User: The target is a DUF3303 domain-containing protein from an Actinomycetota bacterium, possibly just one domain of it.
Target sequence: MLYMVVATHGPDTCAVFVEDIKQKVLAVGPRMEEIAKAHGVTMKGSWVGMVAHTTFMLMDAPSGHAVQDFVSEVELHSWNTVVMYPVETFHEAMQKIK
Starting minibinder, 87 residues: SDDMSEEEKRESARTMMDMQTRDFPYLVREYVYAGKFSRKNMKTAADNIREGADDVYEYLSDDPTYVAMADALIALVEEVEAYYAAN

This is the structural model for those sequences.
């Protein structure tokens, strides 16, 4: 199932300005794909709105709990507000409408 | 970075400068002068701002608005660094 995960922070917790957050990102970044695989999560894409301090991550995962466990292990929730949306393609959604 | 097209490099430089020009003055007002911004954070911020300004000078030298933004932001960083050296 697909999930759009949206992580938002402010300037006061941005890796560009805050050393501790920068170090957290540098420590986790190289291991992100490995950690995702350990939770059954496949990263389908990721996008950053730098001005908005927001990262969008499209994940394929077996459940919302798998996504939550991944988010917790990479500690995204410790410096972001994280929201998860179950999603499907517009085409898939239209097939369900009579 | 070396996988990016020229247009992507220009857009990245604009985006970073837009963010830093909005957000660093906010951090100075609300955190630096309030004693809530560590010297380690200031070094990180200054290093990244100088890198962002260097990208503007390299990829956006033909855009006087962004060059002026980079100049102004560097001037602010220097004033804040002087504040830390004096306090």
């Amino acid at each position: 199932m697909l999930y759009m995960v949206v992580a938002t922070h402010g300037p006061d917790t941005c890796a560009v300005f805050v050393e501790d957050i920068k170090q957290k990102v540098l420590a986790v970044g190289p291991r992100m794909e490995e950690i995702a695989k350990a939770h059954g999560v496949t990263m389908k894409g990721s996008w950053v709105g730098m001005v908005a301090h927001t990262t969008f991550m499209l994940m394929d995962a077996p459940s919302g709990h798998a996504v939550q466990d991944f988010v917790s292990e990479v500690e995204l929730h410790s410096w972001n507000t994280v929201v998860m949306y179950p999603v499907e393609t517009f085409h898939e959604a239209m097939q369900k409408i009579k | 970075s070396d996988d990016m097209s020229e247009e992507e490099k220009r857009e990245s430089a604009r985006t970073m400068m837009d963010m830093q020009t909005r957000d660093f003055p906010y951090l100075v007002r609300e955190y630096v002068y309030a004693g809530k911004f560590s010297r380690k954070n200031m070094k990180t911020a200054a290093d990244n701002i100088r890198e962002g300004a260097d990208d503007v000078y390299e990829y956006l030298s033909d855009d006087p608005t962004y060059v002026a933004m980079a100049d102004a932001l560097i001037a602010l960083v220097e004033e804040v660094e002087a504040y830390y050296a004096a306090n």
What is the site like?

Reply: It combines a largely hydrophobic target loop, including Pro11, Asp12, Val16, Phe17 and Val18, with helical Glu19, Met50 and Val51, and His53 on a strand. The binder's first helix lies across Pro11, Asp12, Val16, Phe17, Met50, Val51 and His53, while its second follows Val16 through Glu19. All structures and binding outcomes here are computed, not measured. Each variant is made from, and compared with, the best design so far.

User: How's binding affected by Tyr31→Lys in the binder's first helix?

Reply: Positively, the prediction says, so Lys31 is kept. Tyrosine rests against target Asp12, whereas lysine hardly reaches it. The contacts don't explain the gain, though a positive charge may suit this acidic neighbor.

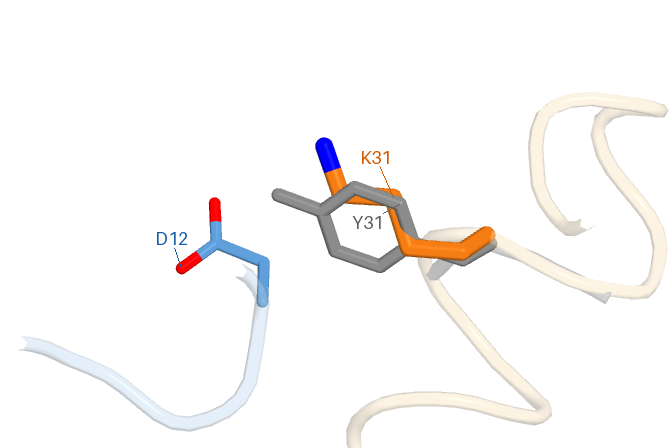
Tyr31→Lys beside target Asp12, with the old side chain gray, the new one orange and target residues blue. Dashes in these pictures mark polar contacts in a single prediction; the description keeps to bonds found in a majority of the models.

User: Met19→Ile with Arg22→Asp, both in the first helix, would impair recognition of the target. True?

Reply: True, predicted recognition is severely impaired, and no reliable binding arrangement emerges. Met19 ordinarily touches target Val16, Phe17, Met50, Val51 and His53, while Arg22 lies against Val51 and hydrogen-bonds to its backbone. Both replacements are shorter, and aspartate reverses the charge, so either could be responsible.

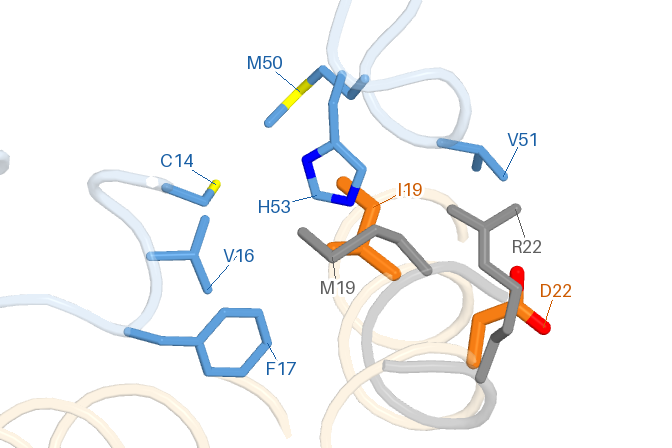
Met19→Ile and Arg22→Asp with target Val16, Phe17, Met50, Val51 and His53.

User: Weaker or stronger: the binder with Phe24→Leu in the first helix and Asn41→Met in the second?

Reply: Much weaker in the model, which cannot place it with confidence. Phe24 normally packs against target Phe17, and Asn41 touches target Val18 and hydrogen-bonds to the Glu19 backbone. Leucine gives up the aromatic ring and methionine the polar amide, but their effects can't be separated.

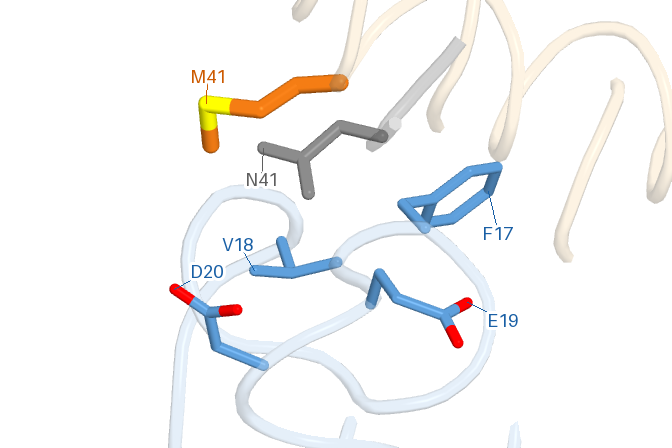
Asn41→Met near target Phe17, Val18, Glu19 and Asp20.

User: What happens to binding with Arg22→Ile plus Phe37→Tyr, in the loop between those helices?

Reply: It is predicted to weaken. Isoleucine only grazes target Val51 and cannot make arginine's hydrogen bond. Tyr37 trades packing on target Phe17 for a hydrogen bond to its backbone. Binder Lys31 gains a salt bridge to target Asp12, but binder Met16 and Phe24 lose contact with target Val16 and Phe17, respectively.

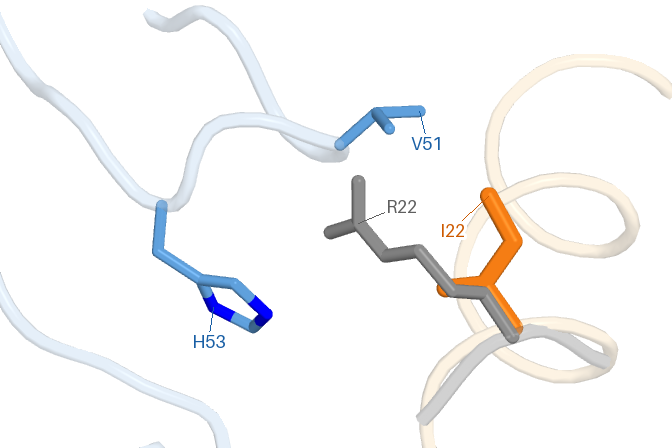
Arg22→Ile near target Val51 and His53.

User: Phe37→Tyr alone would impair recognition. True?

Reply: Not true; predicted recognition stays steady, and the design keeps Phe37. The hydroxyl's bond to the target Phe17 backbone may offset the lost packing there and between binder Met16 and target Val16. That points to Arg22→Ile as the likely liability in the previous pair.

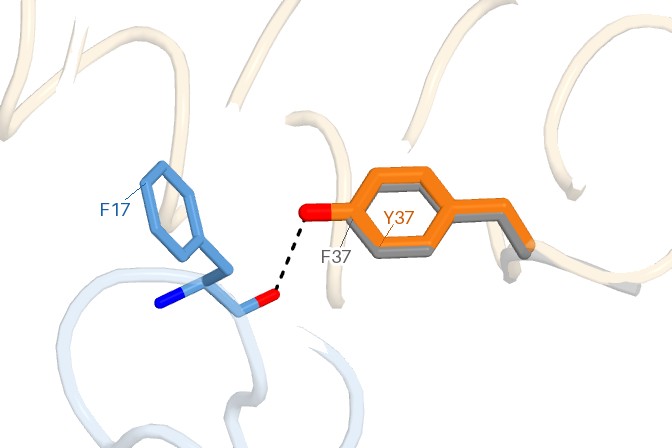
Phe37→Tyr beside target Phe17.

User: Weaker or stronger with Gln20→Met in the first helix and Ser38→Pro in the loop?

Reply: Stronger, as modelled, and both carry forward. Gln20 touches only target Phe17, while Met20 covers Val16 too, although binder Met16 lets go of that valine. A nonpolar chain plausibly suits this greasy patch better than an amide. Neither residue at position 38 makes lasting target contact, but proline could stiffen the loop, so the credit stays unassigned.

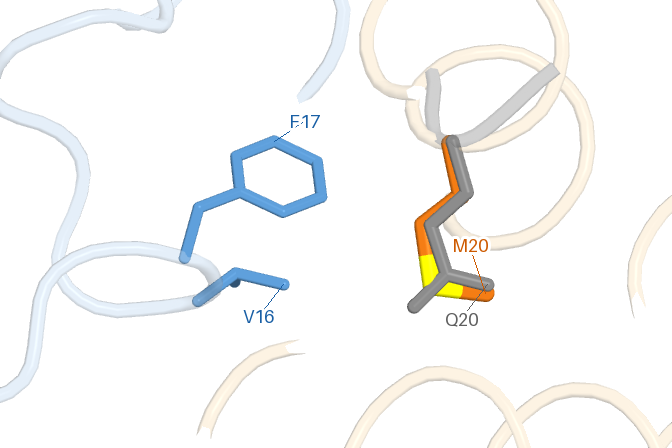
Gln20→Met with target Val16 and Phe17.

User: How does Leu27→Phe, in the first helix, affect binding?

Reply: Negatively, by prediction. Phenylalanine touches the same target residues as leucine: Pro11, Asp12 and Phe17. However, binder Thr15, Met20 and Tyr26 lose their respective contacts with target Met50, Phe17 and Pro11. The larger ring may push the helix out of position, and a salt bridge from Lys31 to target Asp12 doesn't compensate.

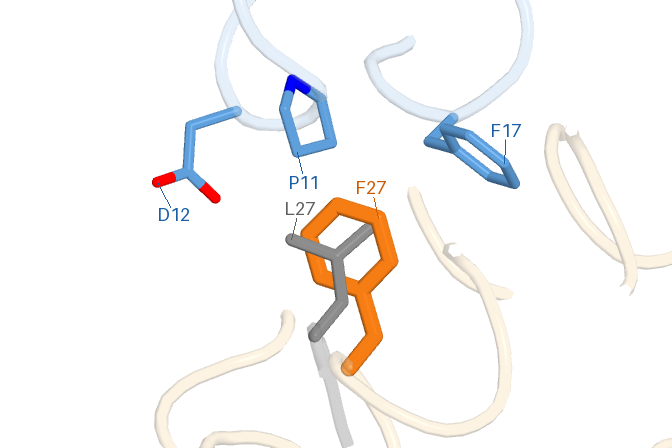
Leu27→Phe among target Pro11, Asp12 and Phe17.

User: Asn48→Val, in the second helix, would impair recognition. True?

Reply: True, and the computed loss is large. Valine still touches target Val16 but cannot make asparagine's hydrogen bond to its backbone. Binder Met20 also leaves Val16, and binder Phe24 and Ala45 leave target Phe17, although Lys31 bridges to target Asp12. The hydrogen bond probably aligns the target loop with its hydrophobic partners.

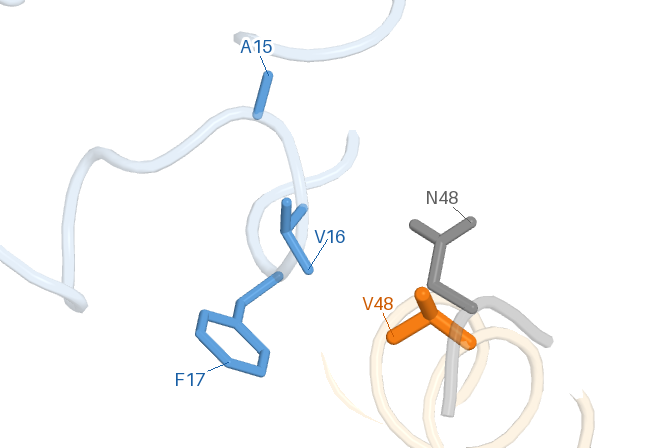
Asn48→Val near target Ala15, Val16 and Phe17.

User: Is the binder weaker or stronger with Asp18→Asn in the first helix?

Reply: Neither, according to the prediction, so Asp18 stays. Both side chains merely brush target Val51, suggesting that this charge at the rim matters little.

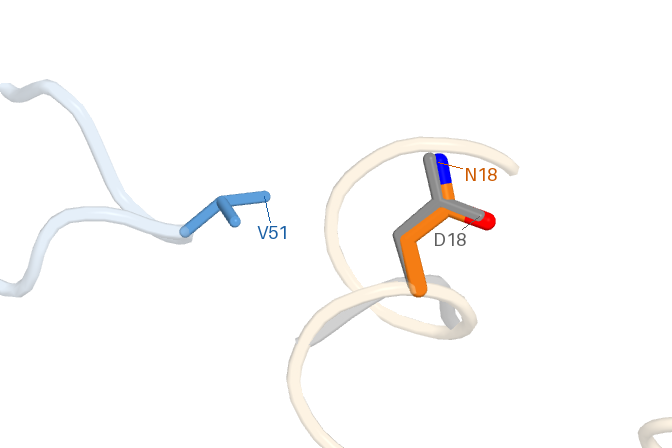
Asp18→Asn near target Val51.

User: How's binding affected by Asp23→Leu with Lys31→Glu, both in the first helix?

Reply: Very negatively in the prediction, with no dependable complex. Asp23 normally sits against target Pro11 and Phe17 and hydrogen-bonds to His53, a bond leucine cannot form. Glu31 would put a negative charge near target Asp12, which Lys31 just skims. Either change, or both, could cause the loss.

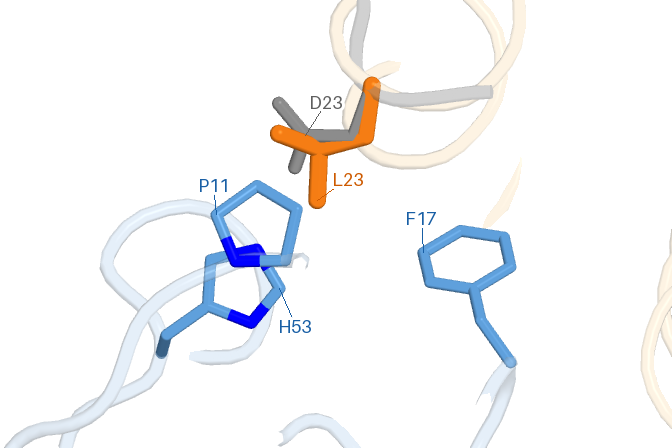
Asp23→Leu, laid onto the earlier design's pose, with target Pro11, Phe17 and His53.

User: Met19→Ile on its own would impair recognition. True?

Reply: True, recognition is expected to suffer. Isoleucine retains target Met50 and Val51 but loses Val16, Phe17 and His53, probably because its short, branched chain lacks methionine's reach. Binder Met16 shifts from target Met50 to Val16, and Asn48 stops packing against that valine. The milder loss hints that Arg22→Asp added to the earlier damage, though the background now differs.

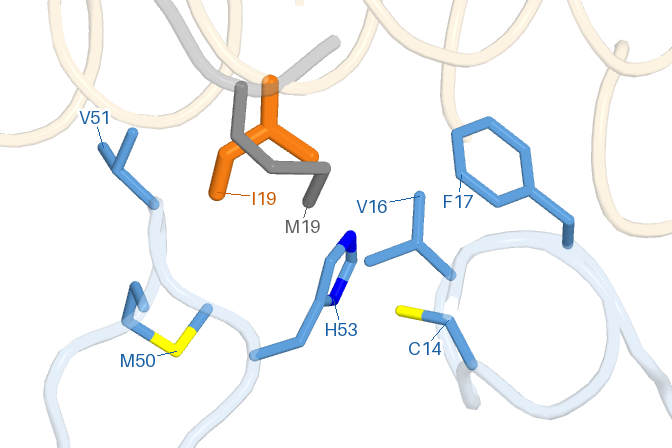
Met19→Ile with target Val16, Phe17, Met50, Val51 and His53.

User: Weaker or stronger: the binder with Met16→Tyr in the first helix?

Reply: Neither; modelled binding is about the same, and Met16 remains. Both residues lie against target Met50, so this spot seems to accept a ring as readily as a flexible chain.

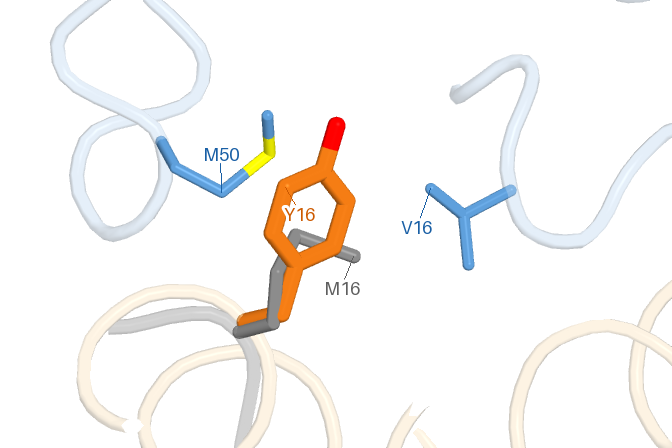
Met16→Tyr near target Val16 and Met50.

User: What do Thr44→Leu and Asn48→Pro, in the second helix, do to binding?

Reply: They sharply weaken predicted binding, leaving no trustworthy placement. Thr44 ordinarily touches and hydrogen-bonds to target Glu19, while Asn48 holds the target Val16 backbone. Neither new side chain can supply those bonds, and proline may also distort the helix. This fits the Asn48→Val result but says little about Thr44 alone.

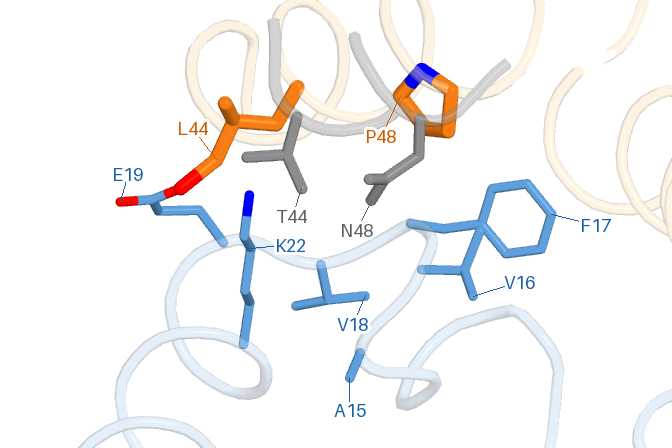
Thr44→Leu and Asn48→Pro along target Ala15 through Glu19, with target Lys22.

User: Arg22→Gln with Leu27→Arg would impair recognition. True?

Reply: True, the model expects poorer recognition. Gln22 preserves the hydrogen bond to the target Val51 backbone but loses the packing. Arg27 bonds to the target Pro11 backbone and forms a salt bridge with Asp12, yet gives up Phe17. Binder Met20 also loses target Phe17 and Tyr26 loses Pro11, while Met16 regains Val16. The new polar links apparently don't repay the lost packing.

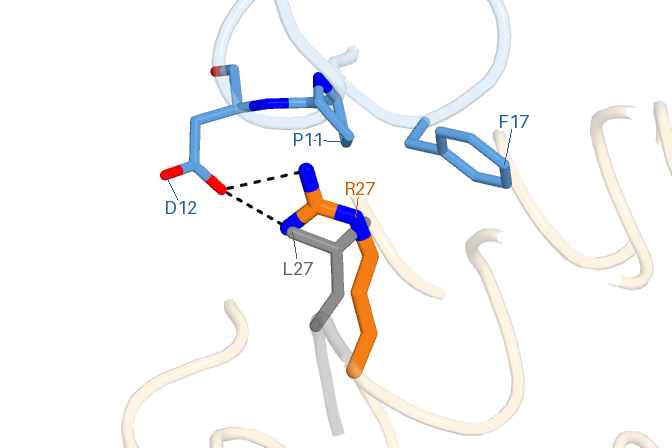
Leu27→Arg among target Pro11, Asp12 and Phe17.

User: Weaker or stronger with Thr15→Arg and Leu27→Tyr, both in the first helix?

Reply: Far weaker, as predicted. Thr15 packs against target Met50, whereas arginine only grazes Met50 and Val51. Tyr27 adds a bond to the target Pro11 backbone but leaves Asp12, which Lys31 now bridges. Binder Arg22 loses its hydrogen bond, Met20 loses target Phe17, and Asp23 loses Pro11, though Met16 regains Val16. As with Phe27, bulk may displace the helix, but Arg15 could share the blame.

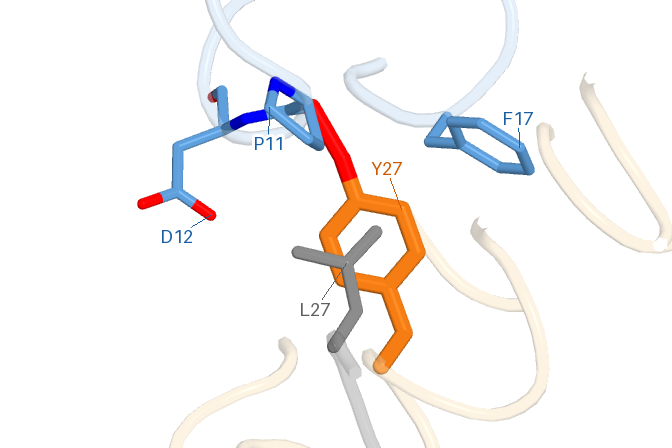
Leu27→Tyr among target Pro11, Asp12 and Phe17.

User: How's binding affected by Thr21→Ser with Lys31→Arg, again in the first helix?

Reply: Positively, in the calculation, and both are retained. Where lysine scarcely meets target Asp12, arginine forms a salt bridge, perhaps helped by its longer reach and broad charged tip. Position 21 has no persistent target contact before or after. Arg31 is thus the likelier contributor, though it isn't tested alone.

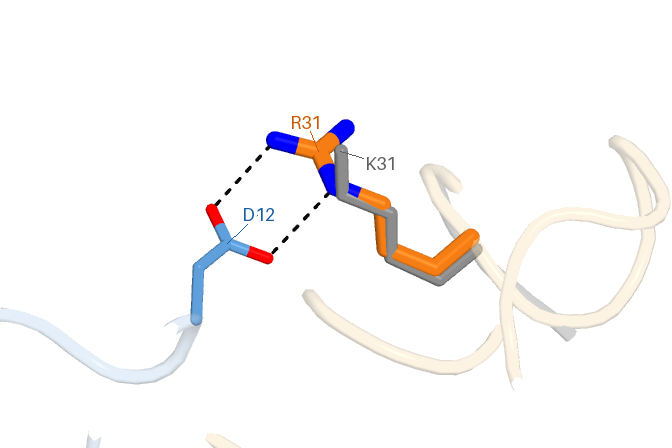
Lys31→Arg beside target Asp12.

User: Thr15→Ser with Met19→Phe would impair recognition. True?

Reply: True, predicted recognition declines. Serine lacks threonine's methyl group and makes only glancing contact with target Met50 and Val51. Phe19 keeps all of methionine's partners and adds target Cys14, but binder Leu27 loses target Asp12. The missing methyl or the rigid ring could be at fault; touching more residues doesn't guarantee a better fit.

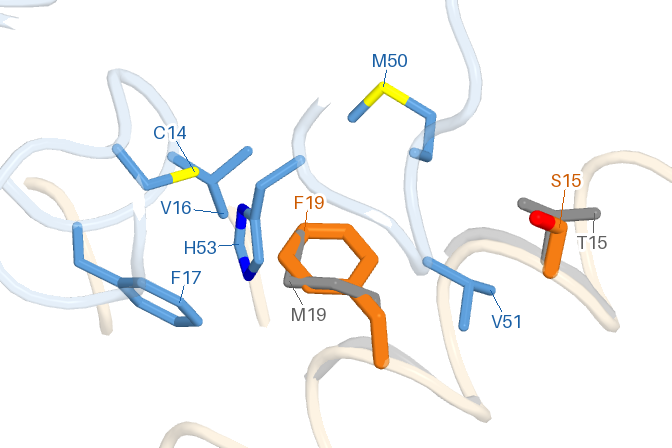
Met19→Phe and Thr15→Ser with target Cys14, Val16, Phe17, Met50, Val51 and His53.

User: Weaker or stronger: the binder with Leu27→Ile and Asn48→Lys?

Reply: Weaker, the prediction says. Ile27 keeps target Pro11 and Phe17 but loses Asp12. Lys48 touches target Val16 without asparagine's backbone bond, and binder Phe37 gains packing on target Phe17. The missing bond echoes Asn48→Val, though isoleucine's different branching may also matter.

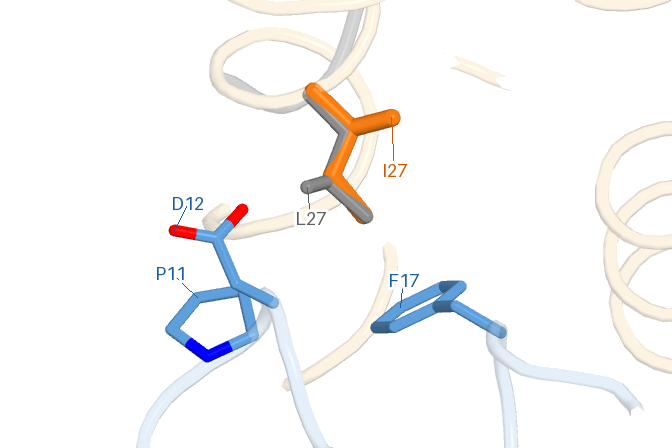
Leu27→Ile among target Pro11, Asp12 and Phe17.

User: How is binding affected by Asn41→Gln with Ala45→Val in the second helix?

Reply: Very negatively, as computed, with no convincing bound arrangement. Asn41 normally touches target Val18 and bonds to the Glu19 backbone, while Ala45 sits against target Phe17. Glutamine may overshoot that bond, and valine may crowd the ring, but neither explanation is isolated.

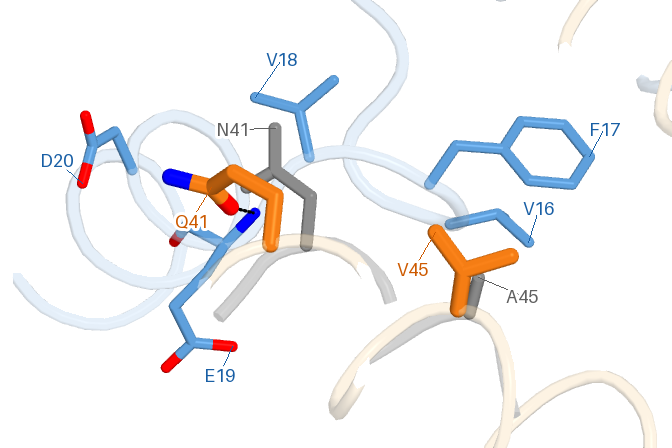
Asn41→Gln and Ala45→Val along target Val16 through Asp20.

User: Which design is best overall?

Reply: The one combining Gln20→Met, Thr21→Ser, Tyr31→Arg and Ser38→Pro. Its predicted binding is far better than the starting design's, and its interface is modelled with confidence, including a salt bridge from binder Lys40 to target Asp20.
Final sequence: SDDMSEEEKRESARTMMDMMSRDFPYLVRERVYAGKFPRKNMKTAADNIREGADDVYEYLSDDPTYVAMADALIALVEEVEAYYAAN

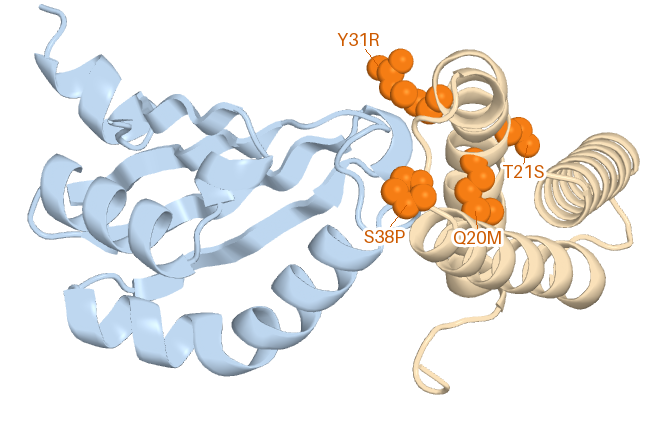
The final complex, with the target pale blue, the binder pale orange and side chains that differ from the start as orange spheres.

User: What does this target want from a binder?

Reply: The predictions favor well-fitted hydrophobic side chains around target Val16, Phe17 and Met50. These include long, flexible methionine at binder positions 19 and 20 and leucine at 27, supported by Thr15, Phe24 and small Ala45.

They also favor precisely placed polar groups. Binder Asn48 to the target Val16 backbone has the clearest support, followed by Arg22 to the Val51 backbone. Asn41 and Thr44 at target Glu19, and Asp23 at target His53, look worth preserving, though they change only in paired substitutions. A positive residue at binder position 31, probably best as arginine, suits target Asp12.

Binder positions 16, 18 and 37 tolerate the substitutions tried. The predictions argue against shortening Met19, putting an aromatic ring at position 27, removing side chains that bond to the target backbone, or trading packing on target Phe17 for a salt bridge.